The site on this cupin domain-containing protein posed a mixed chemical problem. Its strands and loops presented aromatic side chains, backbone groups available for hydrogen bonding, and charges of both signs. A binder had to cover the nonpolar surface while compensating any polar group that it removed from water.

The target sequence was: MKIKYSFNEAFPFGWSGIKGWAYNSKGDFSGASAAVFEVDGAHGKVQTSLSDRIYYVIEGRGEFFVGKEVVPVRSTDVVIIPRDTEYDYKGEIKLFLVHTPAYDDEYEIRF

The starting design, a 70-residue minibinder, was: MKEDFGEYYIDEEFFEENLDELLKAFAKRFGFDVEEILSASPEEKEEIFDSFLEKMKKELGFSIRRERKQ

Structure prediction before any mutation:
């Protein structure tokens, strides 16, 4: 099993105000997947029926919107978003994200 | 919201602005010749990238969706 995933190996993706890099797929490791994000804007409201999400705020500040709660965040904060919970965020933020189990887009729900 | 939106998503603007970087990342993952791919026409590059997305999905169980113009 591959142990180390370097940033230069990560798969890039993104949209308006968001740049992301996915380190691993569920085929690499089904227990969890990791990504980093550079944010200057808003994510867009989503929900998954599969994975819990753990965000660590590397740098910056902003707000998470988790269910009906508004959660201000800043560097070194952790935000846990259980599966089946709508969420969004906005700000100028660098984030580390873990999905557990690993991300699978078939379970994503959009709003 | 669009059917294609998810955490791992590429919208059209990101695709257009970053196509060569996208091709490099995926070509390295599958062991293809990066320089050969980057010399392709824009239309060929888009077809190659879509094939990389399908290959990732089939072989790795890894999906990144991308927006397409209508």
């Amino acid at each position: 099993m591959k142990i180390k995933y370097s940033f230069n190996e990560a798969f890039p993706f993104g949209w308006s105000g968001i740049k992301g890099w996915a380190y691993n797929s569920k085929g690499d490791f089904s227990g969890a997947s990791a990504a980093v994000f550079e944010v200057d804007g808003a994510h867009g409201k989503v929900q998954t029926s599969l994975s819990d999400r753990i965000y660590y705020v590397i740098e910056g500040r902003g707000e998470f919107f988790v269910g009906k709660e508004v959660v201000p965040v800043r560097s070194t904060d952790v935000v846990i978003i259980p599966r089946d919970t709508e969420y969004d965020y906005k700000g100028e933020i660098k984030l580390f994200l873990v999905h557990t189990p690993a991300y699978d887009d078939e379970y994503e729900i959009r709003f | 919201m669009k059917e294609d939106f998810g955490e791992y998503y590429i919208d059209e603007e990101f695709f257009e602005e970053n196509l060569d970087e996208l091709l490099k990342a995926f070509a390295k993952r599958f062991g293809f010749d990066v320089e050969e791919i980057l010399s392709a026409s824009p239309e060929e590059k888009e077809e190659i990238f879509d094939s990389f997305l399908e290959k990732m999905k089939k072989e790795l169980g890894f999906s990144i969706r991308r927006e397409r113009k209508q």

All structures and outcomes described here came from computational prediction, and none was measured in a laboratory. Each step applied edits to the parent, the best design up to that point, and was compared with it. Edited positions always belong to the binder.

## Step 1: positions 5 and 11

With threonine in place of Phe5 and tryptophan in place of Asp11, the design ranked worse. In the parent, both loop residues lay against the target's Trp15. Phe5 also reached target residues including His43 and Val46, while Asp11 hydrogen-bonded to the backbone of the target's Gly14 and Ser16. The variant could not be placed reliably, so the responsible edit remained unknown.

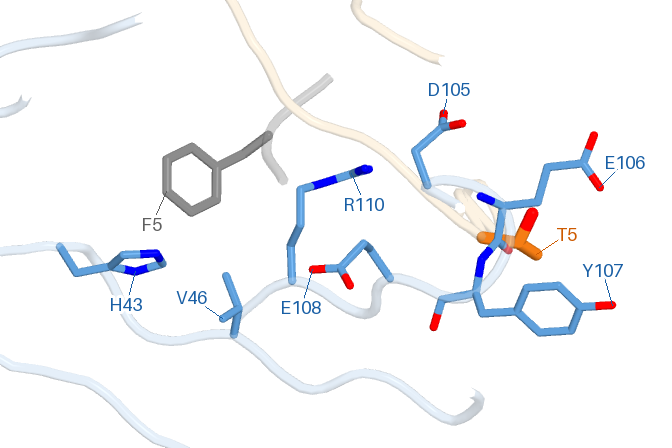
Threonine in place of Phe5, overlaid on the parent's pose near the target's His43, Val46 and Arg110, with the old side chain gray, the new one orange and target residues blue. The close-ups each come from a single predicted structure, whose polar contacts are dashed; the text counts only contacts that most of the models share.

## Step 2: positions 5 and 29

Tyrosine in place of Phe5 and isoleucine in place of Arg29 were predicted to be tolerated, with no real gain. Tyr5 exchanged the earlier packing for a backbone hydrogen bond to the target's Arg110. In helix 1, Ile29 lost the salt bridge to the target's Asp28 and only grazed its Phe11. New contacts from nearby helix residues may have compensated. The parent was kept.

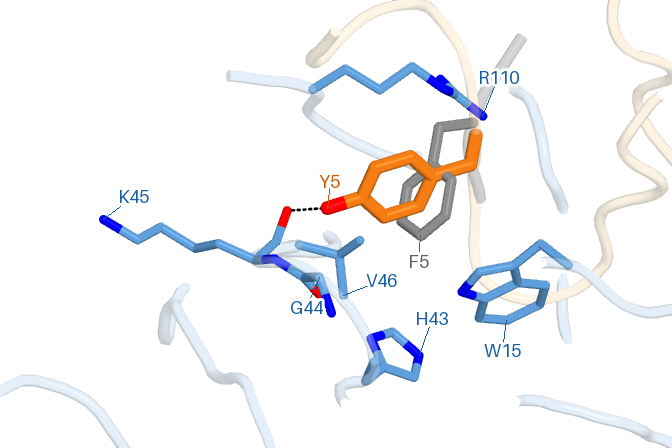
Tyrosine in place of Phe5, with the target's Trp15, His43, Val46 and Arg110.

## Step 3: positions 1 and 10

Tryptophan in place of Met1, together with tyrosine in place of Ile10, gave a predicted loss. These loop residues had rested on the target's Arg110 and Phe13, respectively. The larger rings may have been difficult to accommodate, but no dependable binding geometry emerged to test that explanation.

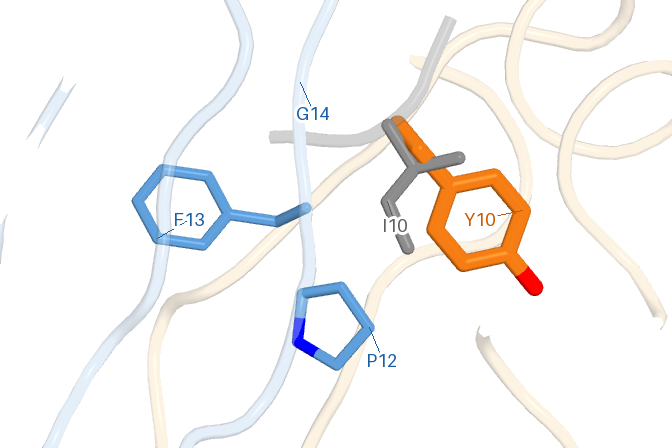
Tyrosine in place of Ile10, beside the target's Pro12, Phe13 and Gly14.

## Step 4: positions 3 and 65

Aspartate in place of Glu3 and tyrosine in place of Arg65 were predicted to be harmless, and the parent stayed. Glu3 had only brushed the target's Arg110, whereas Arg65 had formed a salt bridge with its Asp105. Neither new loop residue held a lasting contact. Because Arg65 had also been near the target's positive Arg110, removing it may have relieved repulsion as well as attraction.

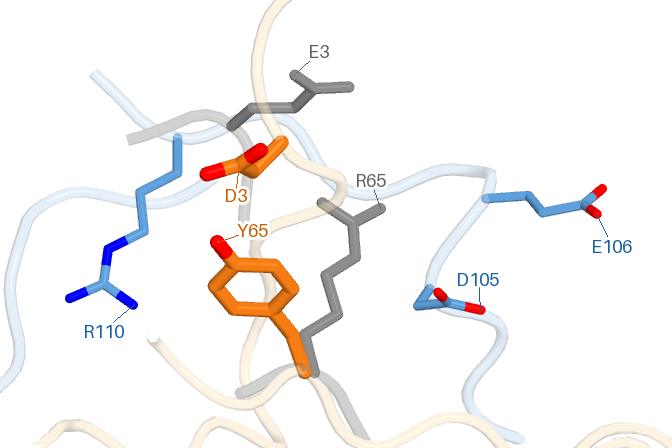
Tyrosine in place of Arg65 and aspartate in place of Glu3, with the target's Asp105, Glu106 and Arg110.

## Step 5: positions 25 and 55

The design with histidine in place of Ala25 and leucine in place of Lys55 ranked better and became the parent. From helix 1, Ala25 had touched only the target's Pro12. His25 kept that contact and hydrogen-bonded to the backbone of the target's Phe7, Asn8 and Ala10. A ring able to donate and accept hydrogen bonds plausibly suited this loop. Position 55, in helix 3, had no persistent target contact before or after, although an indirect contribution could not be excluded.

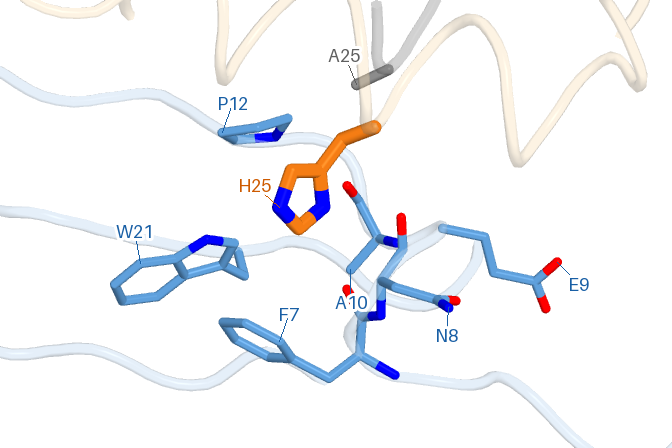
Histidine in place of Ala25, with the target's Phe7, Asn8, Ala10 and Pro12.

## Step 6: positions 26 and 28

Tyrosine in place of Phe26 and arginine in place of Lys28 produced a large predicted gain, and both were carried forward. Tyr26 preserved the packing against the target's Phe11 and Pro12 and added a hydrogen bond to that proline's backbone. Arg28, like the lysine, lay along the target's Asn8 and Glu9, but also bonded to the backbone of that asparagine. Both helix 1 edits thus added a polar link without giving up packing, a likely source of their joint benefit.

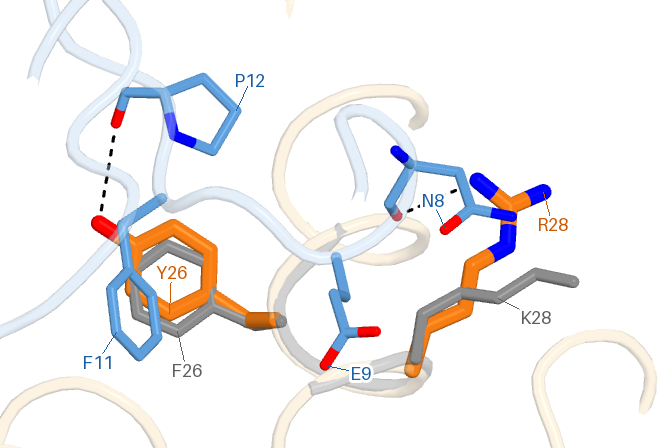
Tyrosine in place of Phe26 and arginine in place of Lys28, with the target's Asn8, Glu9, Phe11 and Pro12.

## Step 7: positions 7 and 56

Aspartate in place of Glu7 and tyrosine in place of Met56 were expected to reduce affinity sharply. From its loop, Glu7 had hydrogen-bonded to the target's His43, Tyr55 and Tyr87 and paired with its Arg53. Asp7 merely packed against the target's Tyr103, suggesting that the same charge on a shorter chain could not reach those partners. Position 56, in helix 3, touched the target's Phe11 in both designs.

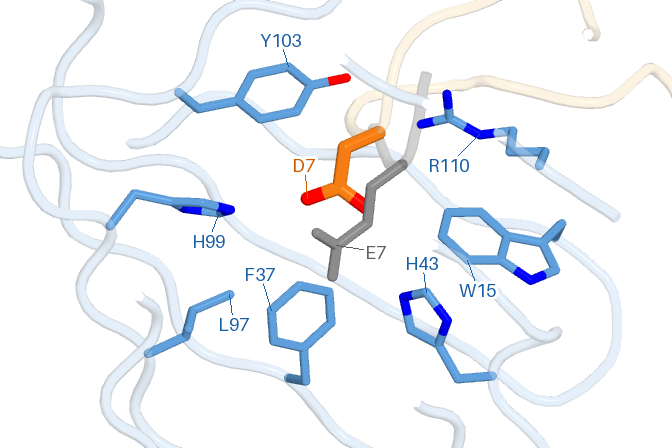
Aspartate in place of Glu7, with the target's His43, His99 and Tyr103.

## Step 8: positions 24 and 26

Tyrosine in place of Lys24, combined with lysine in place of Tyr26, ranked far worse. In helix 1, Tyr24 made fuller contact with the target's Asn8. Lys26 still touched the target's Phe11 but lost both the packing and the hydrogen bond at its Pro12, and the binder's Arg28 lost its backbone bond too. A flexible, charged chain was probably a poor substitute for a ring on this nonpolar patch.

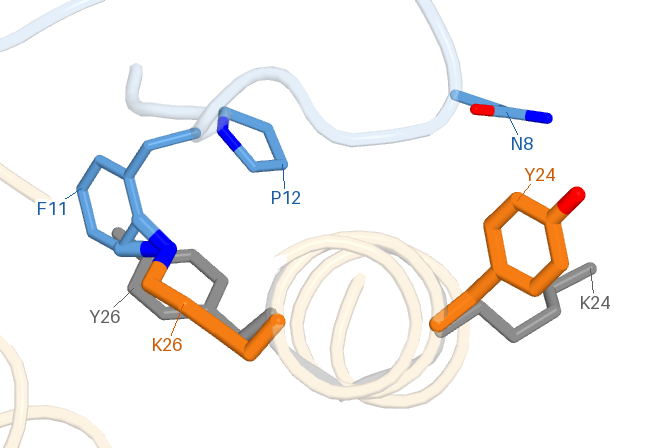
Lysine in place of Tyr26 and tyrosine in place of Lys24, with the target's Asn8, Phe11 and Pro12.

## Step 9: positions 26 and 60

Glycine in place of Tyr26 and serine in place of Leu60 were predicted to be severely damaging. Both original side chains had covered the target's Phe11, and Leu60, in helix 3, had also made backbone hydrogen bonds to its Ser25 and Gly27. The variant's placement was uncertain. Lost nonpolar surface was a plausible cause, as was glycine's tendency to destabilize helices.

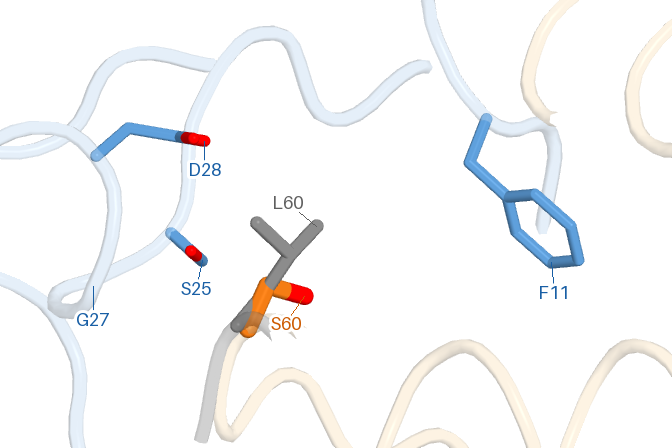
Serine in place of Leu60, with the target's Phe11, Ser25 and Gly27.

## Step 10: positions 14 and 22

A large predicted loss followed from tryptophan in place of Phe14 and tyrosine in place of Leu22, both in helix 1. Trp14 left the target's Phe13 for its Trp15, while Tyr22 added that phenylalanine to its contact with the target's Pro12. The binder's Glu7 and Asp11 each lost a hydrogen bond. Extra bulk may have displaced their loop, although these modest changes did not fully explain the loss.

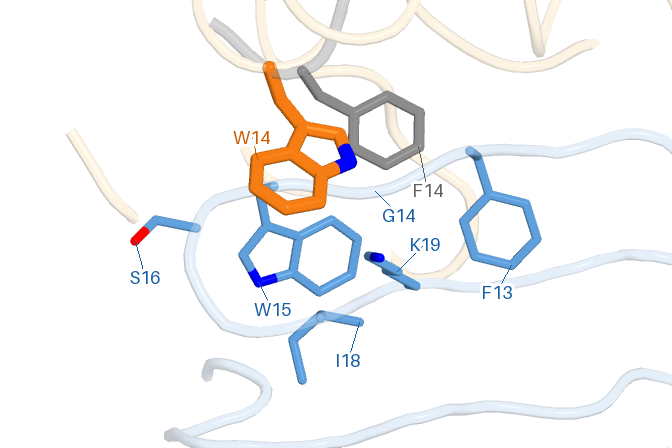
Tryptophan in place of Phe14, with the target's Phe13, Gly14, Trp15 and Lys19.

## Step 11: positions 9 and 24

With glutamate in place of Tyr9 and tyrosine in place of Lys24, the design ranked worse. In the loop, Glu9 retained the backbone pairing with the target's Gly14 and the contact with its Trp15, and gained a salt bridge to its Arg110. Tyr24 again lay against the target's Asn8. However, the binder's Glu7 lost its backbone bonds to the target's Tyr103 and Arg110, which may have outweighed the new ion pair.

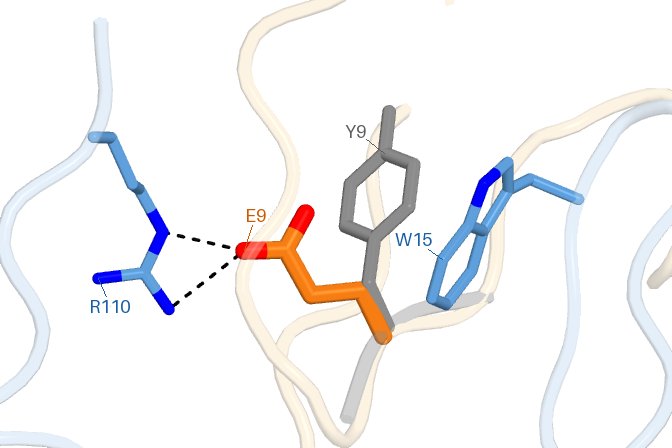
Glutamate in place of Tyr9, with the target's Trp15 and Arg110.

## Step 12: positions 29 and 61

Leucine in place of Arg29 and proline in place of Gly61 were predicted to be very harmful. Arg29 had paired with the target's Asp28 and lain against its Glu9 and Phe11, while Gly61 scarcely met its Lys26. No reliable complex was obtained. Since isoleucine at position 29 had been tolerated in an earlier parent, suspicion fell partly on proline, which could have distorted the loop after helix 3.

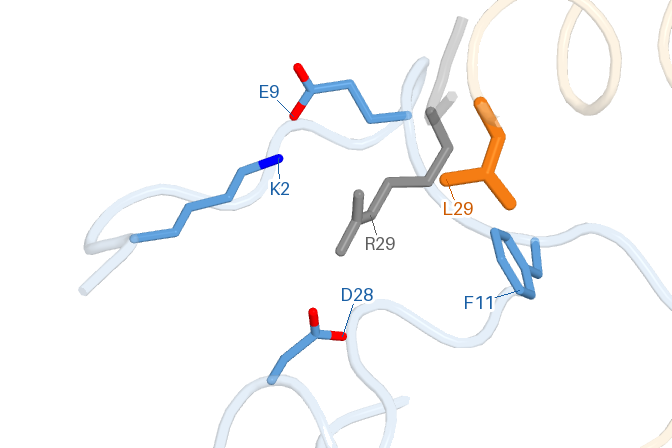
Leucine in place of Arg29, with the target's Glu9, Phe11 and Asp28.

## Step 13: positions 7 and 25

Phenylalanine in place of Glu7 and alanine in place of His25 ranked much worse. Phe7 packed widely, reaching the target's Phe37, Val46 and Leu97, but could not reproduce the carboxylate's hydrogen bonds or salt bridge. Ala25 fell back to touching the target's Pro12 alone. Added packing apparently failed to repay the polar interactions lost at the two sites.

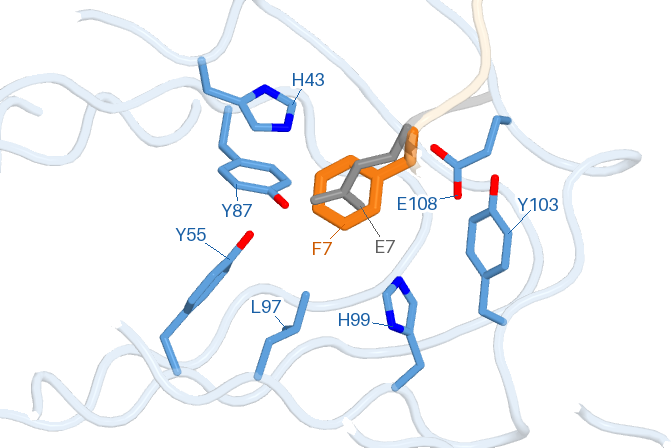
Phenylalanine in place of Glu7, with the target's His43, Tyr55, Tyr87 and Leu97.

## Step 14: positions 7 and 10

Arginine in place of Glu7 and phenylalanine in place of Ile10 were expected to reduce affinity greatly. Phe10 preserved the contact with the target's Phe13. Arg7 touched only the target's Glu108, abandoning the whole polar network. A cation was presumably ill suited to a pocket containing the target's Arg53.

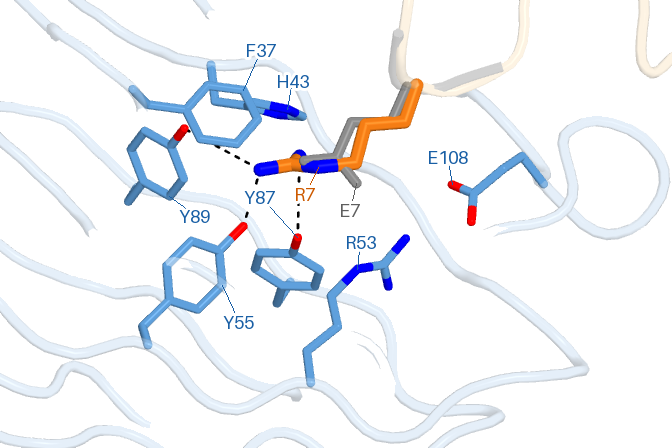
Arginine in place of Glu7, with the target's His43, Arg53, Tyr87 and Glu108.

## Step 15: positions 8 and 62

Phenylalanine in place of Tyr8, with glutamate in place of Phe62, brought a steep predicted loss. Both loop rings had packed against the target's Ala22 and Tyr103, with Tyr8 also reaching its Phe13, Phe37 and His99, and Phe62 its Phe11. The variant had no well-defined position on the target. Introducing charge into this largely nonpolar region seemed the likelier cause, but the missing hydroxyl was never tested alone.

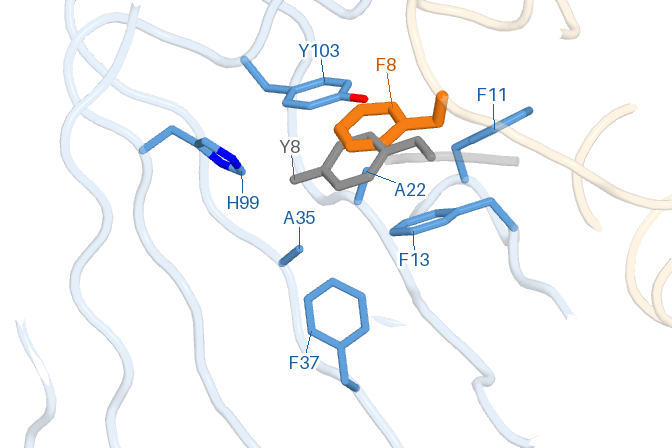
Phenylalanine in place of Tyr8, with the target's Phe13, Ala22, Phe37, His99 and Tyr103.

## Step 16: positions 7 and 10

The design carrying asparagine in place of Glu7 and glutamine in place of Ile10 ranked far worse, and its binding mode was unresolved. Asparagine lacked both the reach and the charge of glutamate, while glutamine put a polar group where isoleucine had met the target's Phe13. Either change could have mattered.

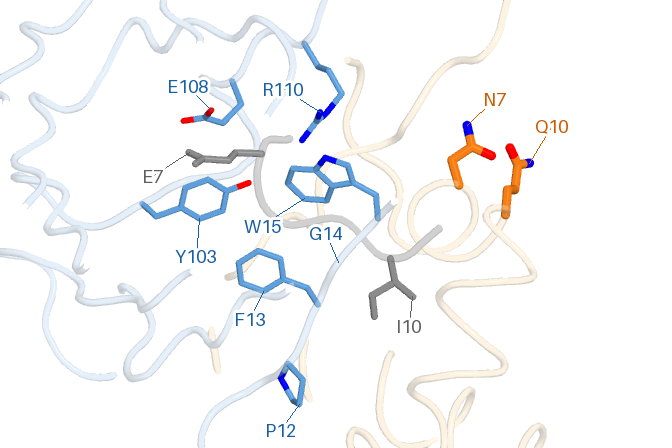
Asparagine in place of Glu7 and glutamine in place of Ile10, overlaid on the parent's pose near the target's Phe13, Tyr103 and Glu108.

## Step 17: positions 1 and 62

Asparagine in place of Met1 and leucine in place of Phe62 were predicted to be advantageous, and both were retained. Neither residue at position 1 engaged the target consistently. Leu62 kept the contacts with the target's Phe11, Ser25 and Tyr103 but lost the one with its Ala22. A smaller nonpolar group may have fitted more easily, though the contacts alone did not account for the gain.

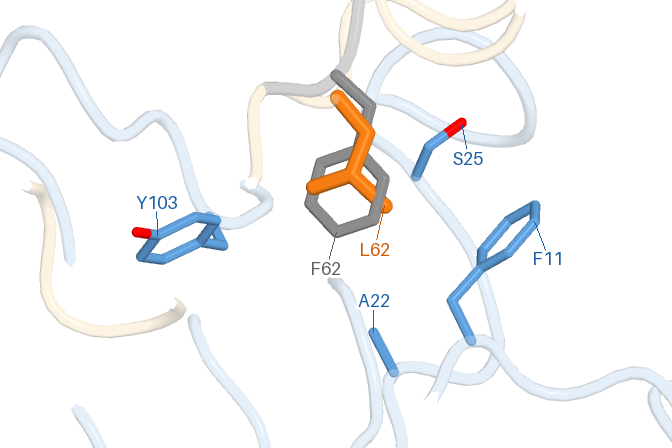
Leucine in place of Phe62, with the target's Phe11, Ala22, Ser25 and Tyr103.

## The resulting design

The best design came from step 17 and carried Asn1, His25, Tyr26, Arg28, Leu55 and Leu62. It ranked far better than the starting design, with a confidently predicted interface.

Its sequence was: NKEDFGEYYIDEEFFEENLDELLKHYARRFGFDVEEILSASPEEKEEIFDSFLELMKKELGLSIRRERKQ

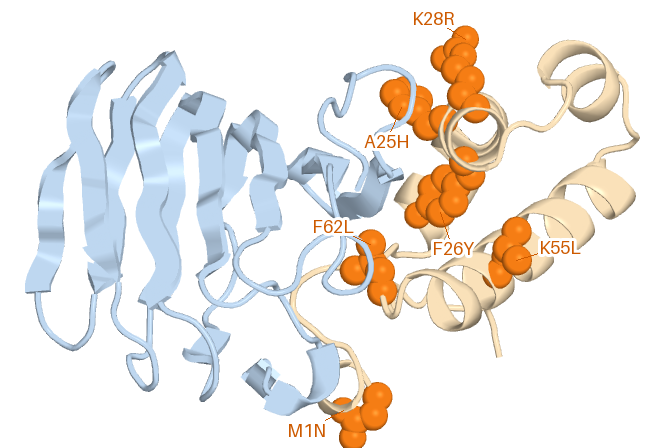
The final complex, with the target pale blue, the binder pale orange and side chains that differ from the start as orange spheres.

Although edits always came in pairs, the predictions consistently favored glutamate at binder position 7, apparently for its reach and charge toward the target's His43, Arg53 and Tyr87. Beside it, Tyr8 occupied an aromatic pocket, and the backbones of Tyr9 and Asp11 paired with the target's Gly14. On helix 1, the predictions favored His25, Tyr26 and Arg28, which combined packing with hydrogen bonds to the target's backbone between Phe7 and Pro12. Around the target's Phe11 and Phe13, they favored nonpolar side chains at binder positions 10, 14, 22, 56, 60 and 62.

The predictions disfavored variants that shortened, neutralized or reversed the charged side chain at position 7, removed the ring at 26, enlarged 14 and 22 together, introduced proline at 61, or put polar groups at 10, 60 or 62. Extra packing or a new salt bridge brought no predicted benefit when established hydrogen bonds were lost with it.